The binder covers a largely loop-built surface of an archaeal methionine--tRNA ligase, the enzyme that attaches methionine to its tRNA. One part of this surface is a strand running into a polar, positively charged loop. Beside it lies a more hydrophobic loop, edged by acidic residues on a short helix.

Target sequence: MSVSEYERISFDKFEAVDLRVAKILDAEVHQSTRKPMYKLTLDLGELGKRTIVAGIGAFYGRDELIGKKIVVVANLAPRTIAGVVSDGMLLAAEDELNVSLIVPDKDAAPGSRIH

Starting binder, a 66-residue minibinder: MEGLSKKEKLAVALATILGDVLENIRVFLKYAKEEGASEEDKREFMRNLFGESLIRVRRAVKKYSQ

The two are predicted to dock like this:
């Protein structure tokens, strides 16, 4: 499929996705069948605290995750993953050999909107 | 930690990565025993764990080597 056939979305569709800064308060190794996963406790500021399950694998250790600010989709429908309700989804850049968390470049408060 | 040499910082990083690997193995083996993981599941989990952890090692070496 050529680049010229790349589907475009309306701004309304993008605007419907609620993207927020979240601070990782805790990270626990989570049970998984096929790859390492984390259960993350997130501070979303005014939206409160949340738990997500993230398949970022063993690319990150717990020590480098705690305190990190990341970008999350805050209005994604919850899913149950290995017995834990995951209420959101983090953003990461991925290639064949790497997973890299998307983070604010400068200081941003938990709960900050992302446009 | 601020008084550590680059070699000492690398050693700490590698020890931390090893600890995380062991914890992941422990959690996975408990799950595999309780849920009856297939041999394919076990093989894929180990491949992912060690492959991803090797990337952490390479990053630590890059960060703390000259």
């Amino acid at each position: 499929m050529s680049v010229s056939e790349y589907e475009r979305i309306s701004f309304d569709k993008f605007e419907a996705v609620d993207l927020r800064v979240a601070k990782i308060l805790d990270a626990e190794v989570h049970q998984s069948t096929r790859k390492p996963m984390y259960k993350l406790t997130l501070d979303l500021g005014e939206l409160g605290k949340r738990t997500i399950v993230a398949g970022i694998g063993a690319f990150y250790g717990r020590d480098e995750l705690i305190g990190k600010k990341i970008v999350v989709v805050a209005n994604l429908a919850p899913r149950t993953i290995a017995g834990v309700v995951s209420d959101g989804m983090l953003l990461a850049a991925e290639d064949e050999l790497n997973v890299s968390l998307i983070v604010p470049d400068k200081d941003a408060a938990p709960g900050s909107r992302i446009h | 930690m601020e008084g550590l040499s680059k070699k000492e910082k690398l050693a700490v990083a590698l020890a931390t990565i090893l600890g995380d690997v062991l914890e992941n193995i422990r959690v996975f083996l408990k799950y595999a025993k309780e849920e009856g993981a297939s041999e394919e599941d076990k093989r894929e989990f180990m491949r992912n764990l060690f492959g991803e952890s090797l990337i952490r090692v390479r990053r630590a070496v890059k960060k703390y080597s000259q």

The binder's first helix lies along the target's Val29, Gln31 and Thr33. Its second runs from the target's Arg34, Lys35 and Pro36 across to Ala58, Phe59 and Tyr60. Every structure and outcome here is computed, so each verdict on binding is a prediction rather than a measurement. Each round mutates the working design, meaning the best binder so far, and is compared with it.

## Round 1: E2K/N24F

Is there any binding benefit from E2K/N24F? None: the pair is a large predicted liability. The binder's Glu2 sits in a loop with no steady target contact, while Asn24, on the first helix, rests against the target's Val29. The variant cannot be placed reliably on the target, so there are no new contacts to explain the drop, and neither mutation can be blamed individually. The starting binder remains the working design.

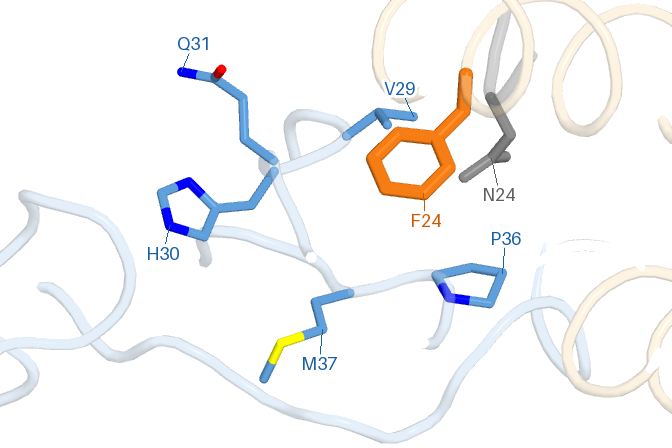
N24F with the variant laid onto the earlier design's pose, showing the old side chain in gray, the new one in orange, and target residues including Val29, Gln31 and Pro36 in blue. Only one of the repeated predictions is pictured each time, with dashes for its possible hydrogen bonds; only those that persist from model to model count as bonds in the text.

## Round 2: E52H/L54G

After E52H/L54G, does the binder attach better than before? No, it is predicted to attach less well, and its position becomes uncertain. On the second helix, Glu52 lies against the target's Gly57, Ala58 and Phe59 and hydrogen-bonds to the Ala58 backbone. Histidine may not reproduce that bond. The binder's Leu54 has no steady target contact, but glycine tends to destabilize helices, so either mutation could be responsible. Both are dropped.

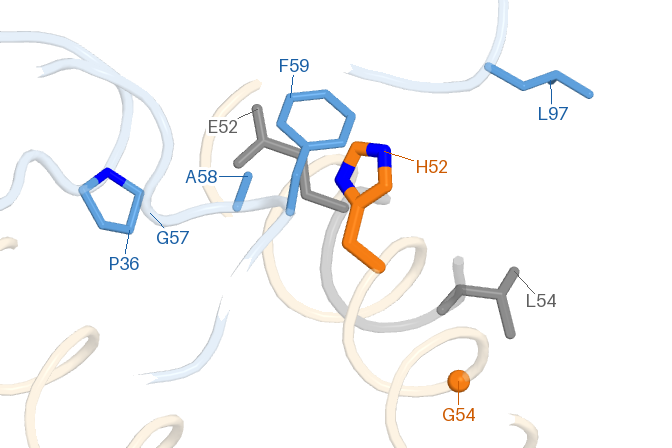
E52H/L54G beside the target's Gly57, Ala58 and Phe59.

## Round 3: Y31W/F45Y

Say we engineer Y31W/F45Y into the binder: gain, loss, or no real change? No real change is predicted. On the first helix, Trp31 keeps tyrosine's contacts with the target's Gln31 and Thr33 and adds Ser32, although the binder's Phe28 loses touch with Thr33. On the second, Tyr45 covers the target's Arg34, Lys35 and Pro36 just as phenylalanine does. Both sites seem to accept another aromatic ring, but the pair is not kept.

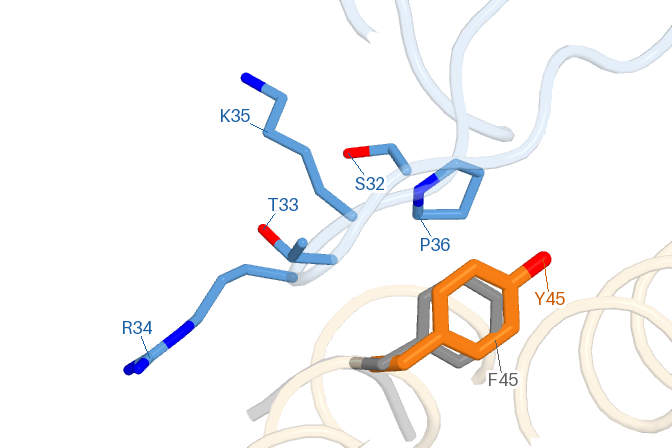
F45Y along the target's loop from Ser32 to Pro36.

## Round 4: E23A/E34M

Does E23A/E34M bring any benefit? No, it is a predicted liability, and no dependable complex emerges. Both positions are on the first helix, where Glu23 leans on the target's Val29 and Glu34 has no steady partner. Alanine may be too short to cover the valine, though the methionine's effect cannot be separated out. The working design stays as it is.

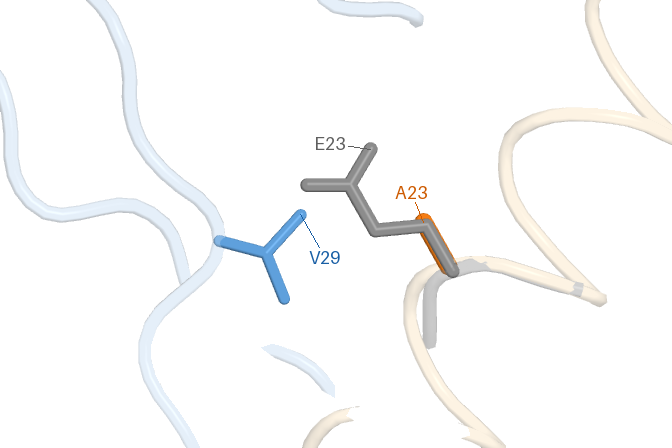
E23A next to the target's Val29.

## Round 5: F45Y/I55F

Does the binder hold on better with F45Y/I55F? No, it is expected to hold about as before. Tyr45 again lies over the target's Arg34, Lys35 and Pro36. Farther along the second helix, Phe55 retains isoleucine's contacts with the target's Phe59 and Leu97 and also reaches Asn98. This hydrophobic patch appears to have room for a ring without rewarding it. Neither mutation is carried forward.

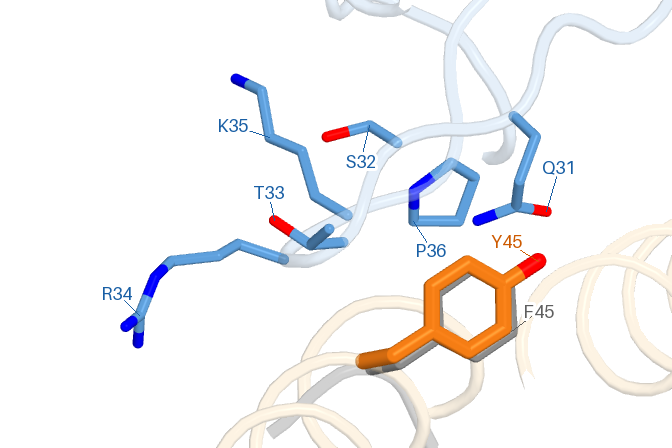
F45Y with the target's residues from Gln31 to Pro36.

## Round 6: T16I

Suppose we introduce T16I: gain, loss, or little difference? A predicted loss. Thr16, on the first helix, only grazes the target's Asp63, and the isoleucine variant has no well-defined position on the target. Putting a purely hydrophobic side chain near a carboxylate may be unfavorable, but so faint a contact is thin evidence. Threonine stays.

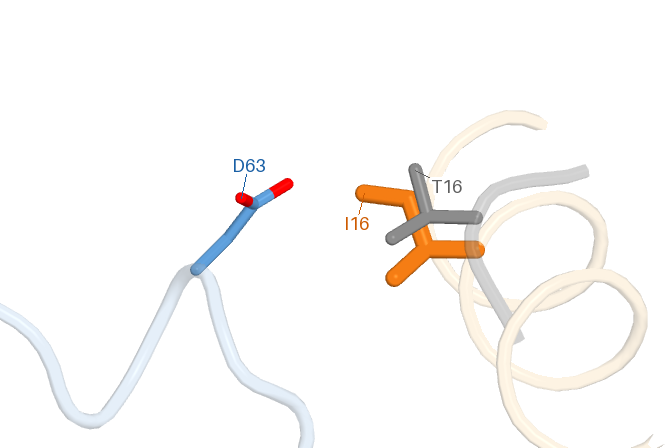
T16I near the target's Asp63.

## Round 7: E2K/F28H

Is anything gained from E2K/F28H? Yes, there is a predicted benefit. Lys2, like the glutamate it replaces, has no steady target contact. On the first helix, His28 preserves phenylalanine's packing against the target's Thr33 and adds a hydrogen bond to the Ser32 backbone.

Nearby, the binder's Ala37 and Phe45 now touch the target's Thr33, and its Asp41 packs against Arg34, while its Glu40 gives up a salt bridge to that arginine. A ring that can also hydrogen-bond plausibly suits this polar loop, although the mutations arrive together and neither can claim the credit. Both enter the working design.

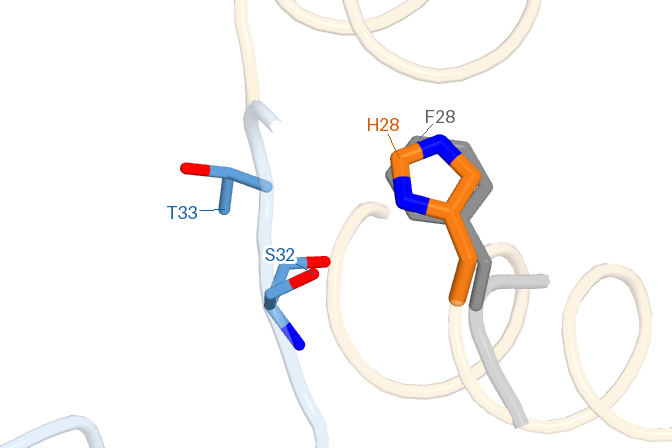
F28H beside the target's Ser32 and Thr33.

## Round 8: R56Y

Will the binder attach better after R56Y? No, it is predicted to attach far less well, with no trustworthy placement. In the working design, Arg56 on the second helix lies along the target's Ala58, Phe59 and Tyr60 and forms salt bridges with Asp63 and Glu64. Tyrosine has neither the charge nor the flexibility of arginine, which probably makes it a poor match for this acidic edge. Arginine is retained.

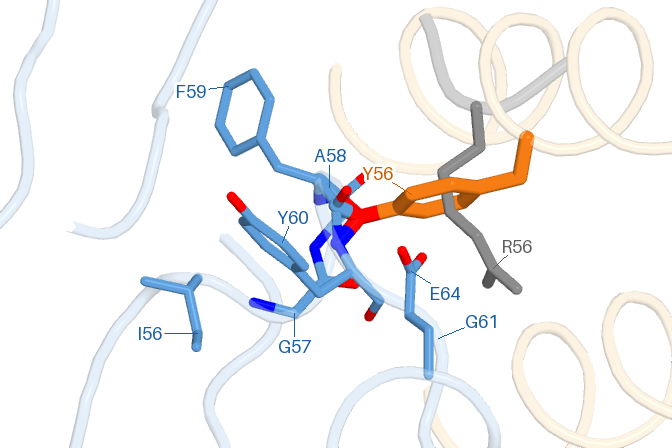
R56Y among the target's Ala58, Phe59, Tyr60 and Glu64.

## Round 9: A37T/L49Y

If we build in A37T/L49Y, is it a gain, a loss, or neither? A large predicted loss. Ala37, in the loop between the binder's helices, touches the target's Thr33, and Leu49, on the second helix, sits against Pro36. Both replacements are bulkier and more polar, so crowding is a possibility. The model offers no reliable arrangement in which to check this, and the pair is discarded.

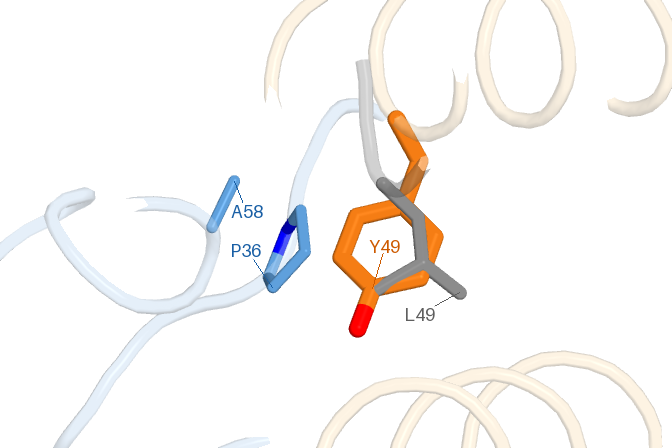
L49Y near the target's Pro36 and Ala58.

## Round 10: Y31N/S53F

Does binding profit from Y31N/S53F? No, this is a severe predicted liability that leaves the docking uncertain. The binder's Tyr31 now spreads across the target's Gln31, Ser32, Thr33 and Ala82, a surface that asparagine is probably too small to cover. On the second helix, Ser53 just brushes the target's Ala58, and phenylalanine may not fit there. Either could cause the drop, and neither is kept.

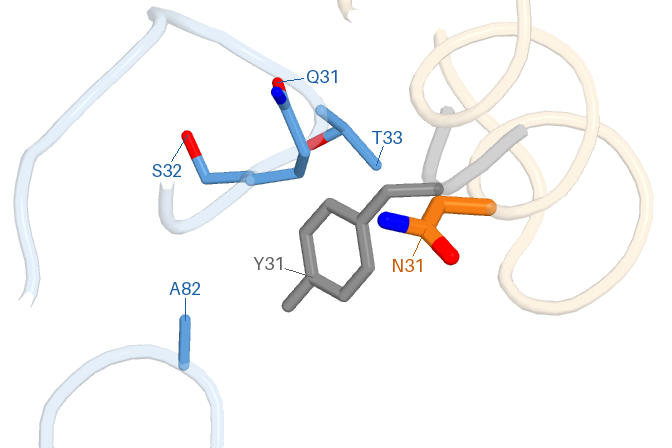
Y31N with the target's Gln31, Ser32, Thr33 and Ala82.

## Round 11: E35K

With E35K, does the binder attach better than before? Yes, it is predicted to. Position 35 is on the binder's first helix, and neither glutamate nor lysine makes steady contact with the target, so contacts do not explain the improvement. The charge reversal might act through longer-range electrostatics or the binder's own fold. Lys35 joins the working design.

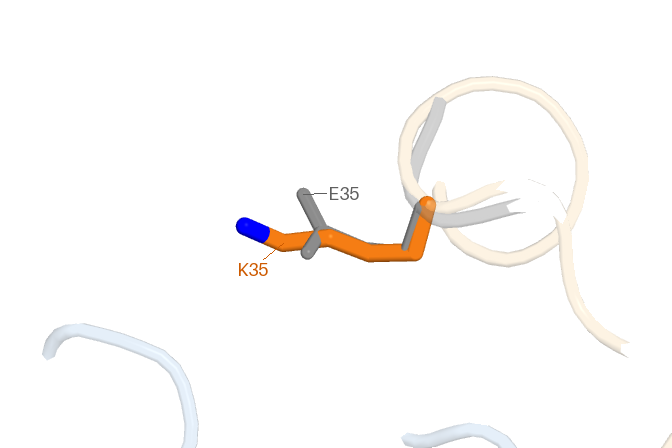
E35K, with no target residue close enough to be drawn.

## Round 12: N24F

Say we make N24F by itself: gain, loss, or no real change? A predicted gain. Where Asn24 touches only the target's Val29, phenylalanine also reaches Pro36, Tyr38 and Ala58, apparently filling a hydrophobic hollow between the two target loops. The binder's Asp20 gains a salt bridge with the target's Arg62, while its Arg56 loses contact with Ala58. Phe24 is carried forward.

This design contains both mutations from round 1, now accompanied by His28 and Lys35. The contrast suggests that a mutation's effect can depend on the rest of the binder.

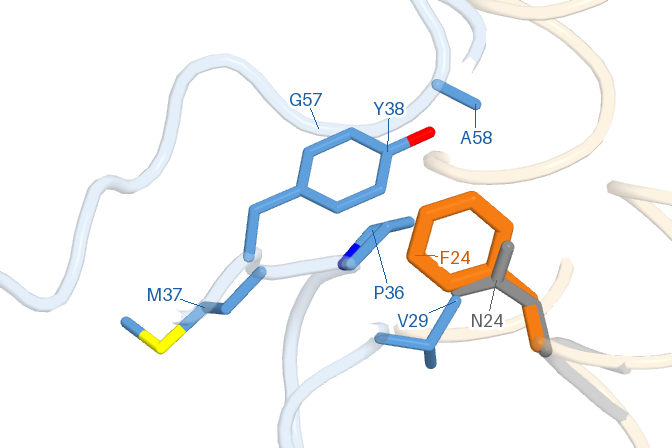
N24F among the target's Val29, Pro36, Tyr38 and Ala58.

## Round 13: F45E

Is there any benefit from F45E? None: it is a major predicted liability, and the binder finds no convincing position. Its Phe45 packs along the target's Thr33, Arg34, Lys35 and Pro36, and the two backbones hydrogen-bond at Arg34. Glutamate might seem suited to a basic loop, but the earlier tolerance of tyrosine suggests that a broad ring matters more here than opposite charge. Phenylalanine stays.

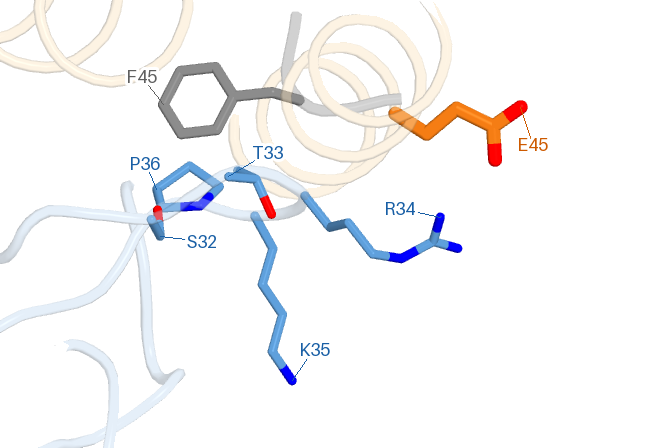
F45E with the variant laid onto the earlier design's pose, beside the target's Ser32 to Pro36.

## Round 14: E44F

Does E44F make the binder attach better? No, the prediction is about as before. On the second helix, Phe44 rests against the target's Arg34 as glutamate does. The binder's Arg56 gains a salt bridge with the target's Asp63, while its Asn48 stops packing against Lys35. Position 44 appears undemanding about charge, and the mutation is not adopted.

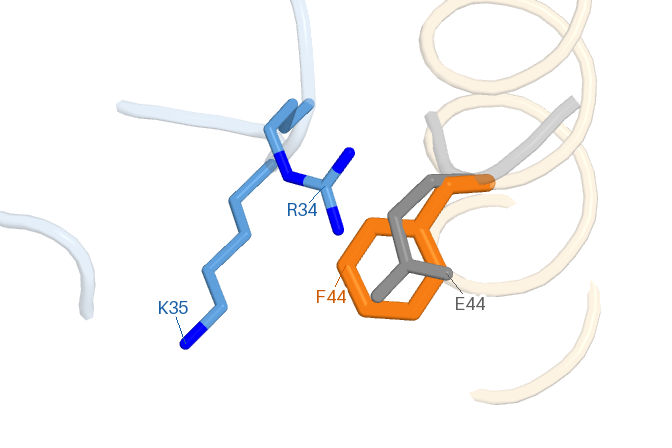
E44F beside the target's Arg34 and Lys35.

## Round 15: R59H

Put R59H into the binder: gain, loss, or much the same? Much the same, by prediction. Late in the second helix, the binder's Arg59 hydrogen-bonds to the backbone of the target's Phe59, whereas histidine merely skims Asn98. The salt bridge from the binder's Asp20 to the target's Arg62 also disappears. Neither interaction seems essential, and the working design is unchanged.

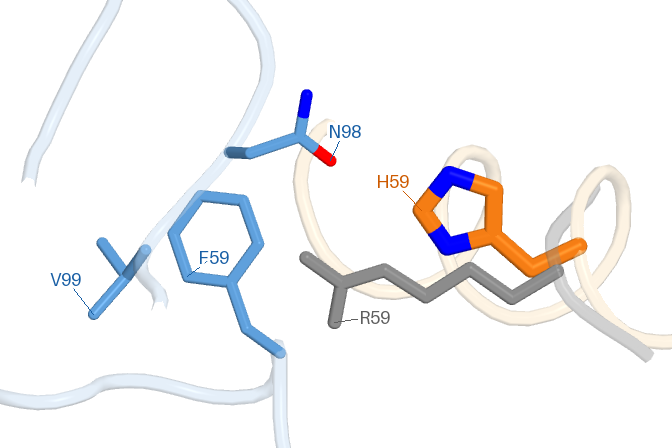
R59H near the target's Phe59, Asn98 and Val99.

## Round 16: E52Q

Does E52Q offer any advantage? No benefit and no harm are predicted. The binder's Gln52 matches glutamate, packing against the target's Ala58 and Phe59 and hydrogen-bonding to the Ala58 backbone. The negative charge therefore seems dispensable when shape and hydrogen bonding are preserved. Glu52 remains in the working design.

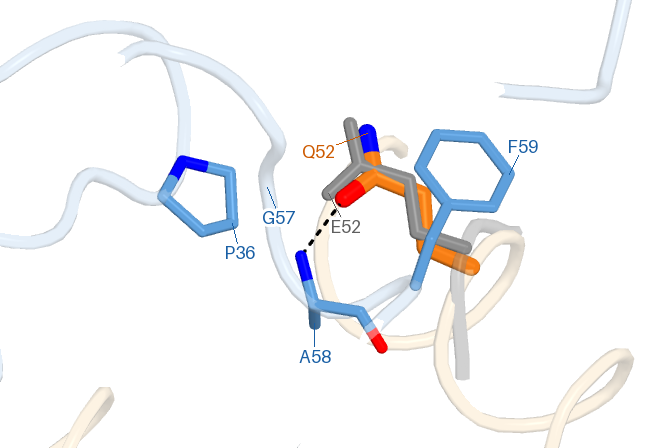
E52Q beside the target's Gly57, Ala58 and Phe59.

## Round 17: E52L

After E52L, does the binder attach better? No, it is predicted to attach less well. Leu52 still packs against the target's Ala58 and Phe59, but its side chain cannot make the backbone hydrogen bond.

Other contacts shift too. The binder's Phe24 trades the target's Ala58 for Gly57, its Arg56 regains Ala58, its Ile55 leaves Leu97, and its Asp20 loses the bridge to Arg62. Given the result with glutamine, the missing hydrogen bond is a likelier cause than the missing charge. The mutation is dropped.

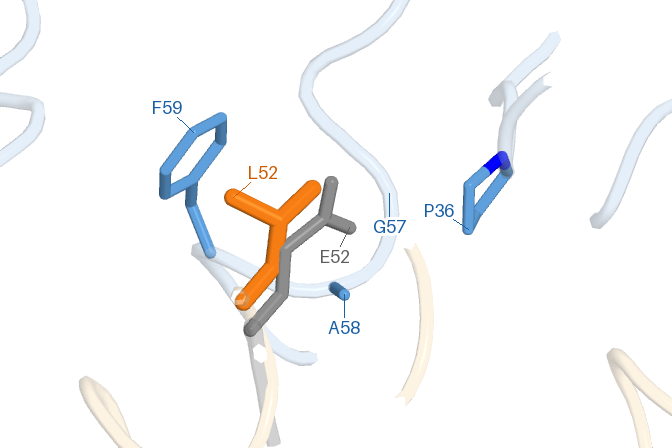
E52L beside the target's Gly57, Ala58 and Phe59.

## The resulting design

The best design overall comes from round 12 and carries E2K/N24F/F28H/E35K. It is predicted to bind far better than the starting binder, with a confidently modelled interface.

Final binder: MKGLSKKEKLAVALATILGDVLEFIRVHLKYAKEKGASEEDKREFMRNLFGESLIRVRRAVKKYSQ

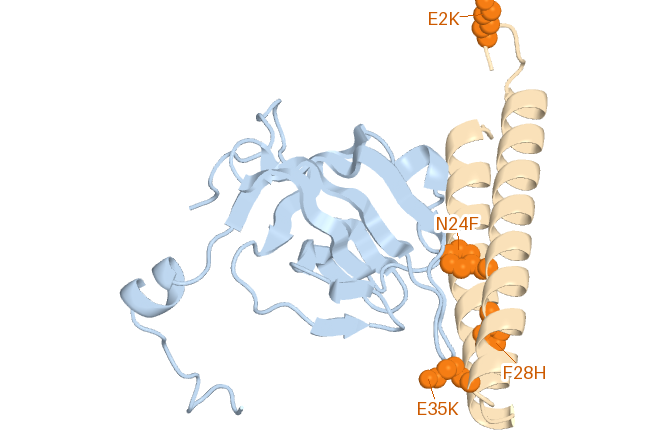
The whole final complex, with the target in pale blue, the binder in pale orange, and the side chains that differ from the start as orange spheres.

## What this target wants

The predictions favor aromatic cover over the target's stretch from Val29 to Tyr38. In the final binder, Phe24 occupies the hydrophobic hollow, position 31 lies across the polar loop as tyrosine (tryptophan is tolerated), and position 45 covers Thr33 to Pro36 as phenylalanine (tyrosine is tolerated).

They also favor polar side chains that meet the target's backbone: glutamate or glutamine at binder position 52 and, with less certainty, histidine at 28. Arginine is preferred to tyrosine at 56, although its salt bridges come and go between models. Lysine at 35 is favored for reasons the contacts do not reveal, while binder positions 44, 55 and 59 accept the alternatives tried.

The clearest things to avoid, by prediction, are glutamate at binder position 45, tyrosine at 56, leucine at 52 and isoleucine at 16. Shrinking the binder's Glu23 or Tyr31, enlarging its Ala37, Leu49 or Ser53, and placing glycine in its second helix also look risky, but those changes appear only in pairs, so their individual effects remain unknown.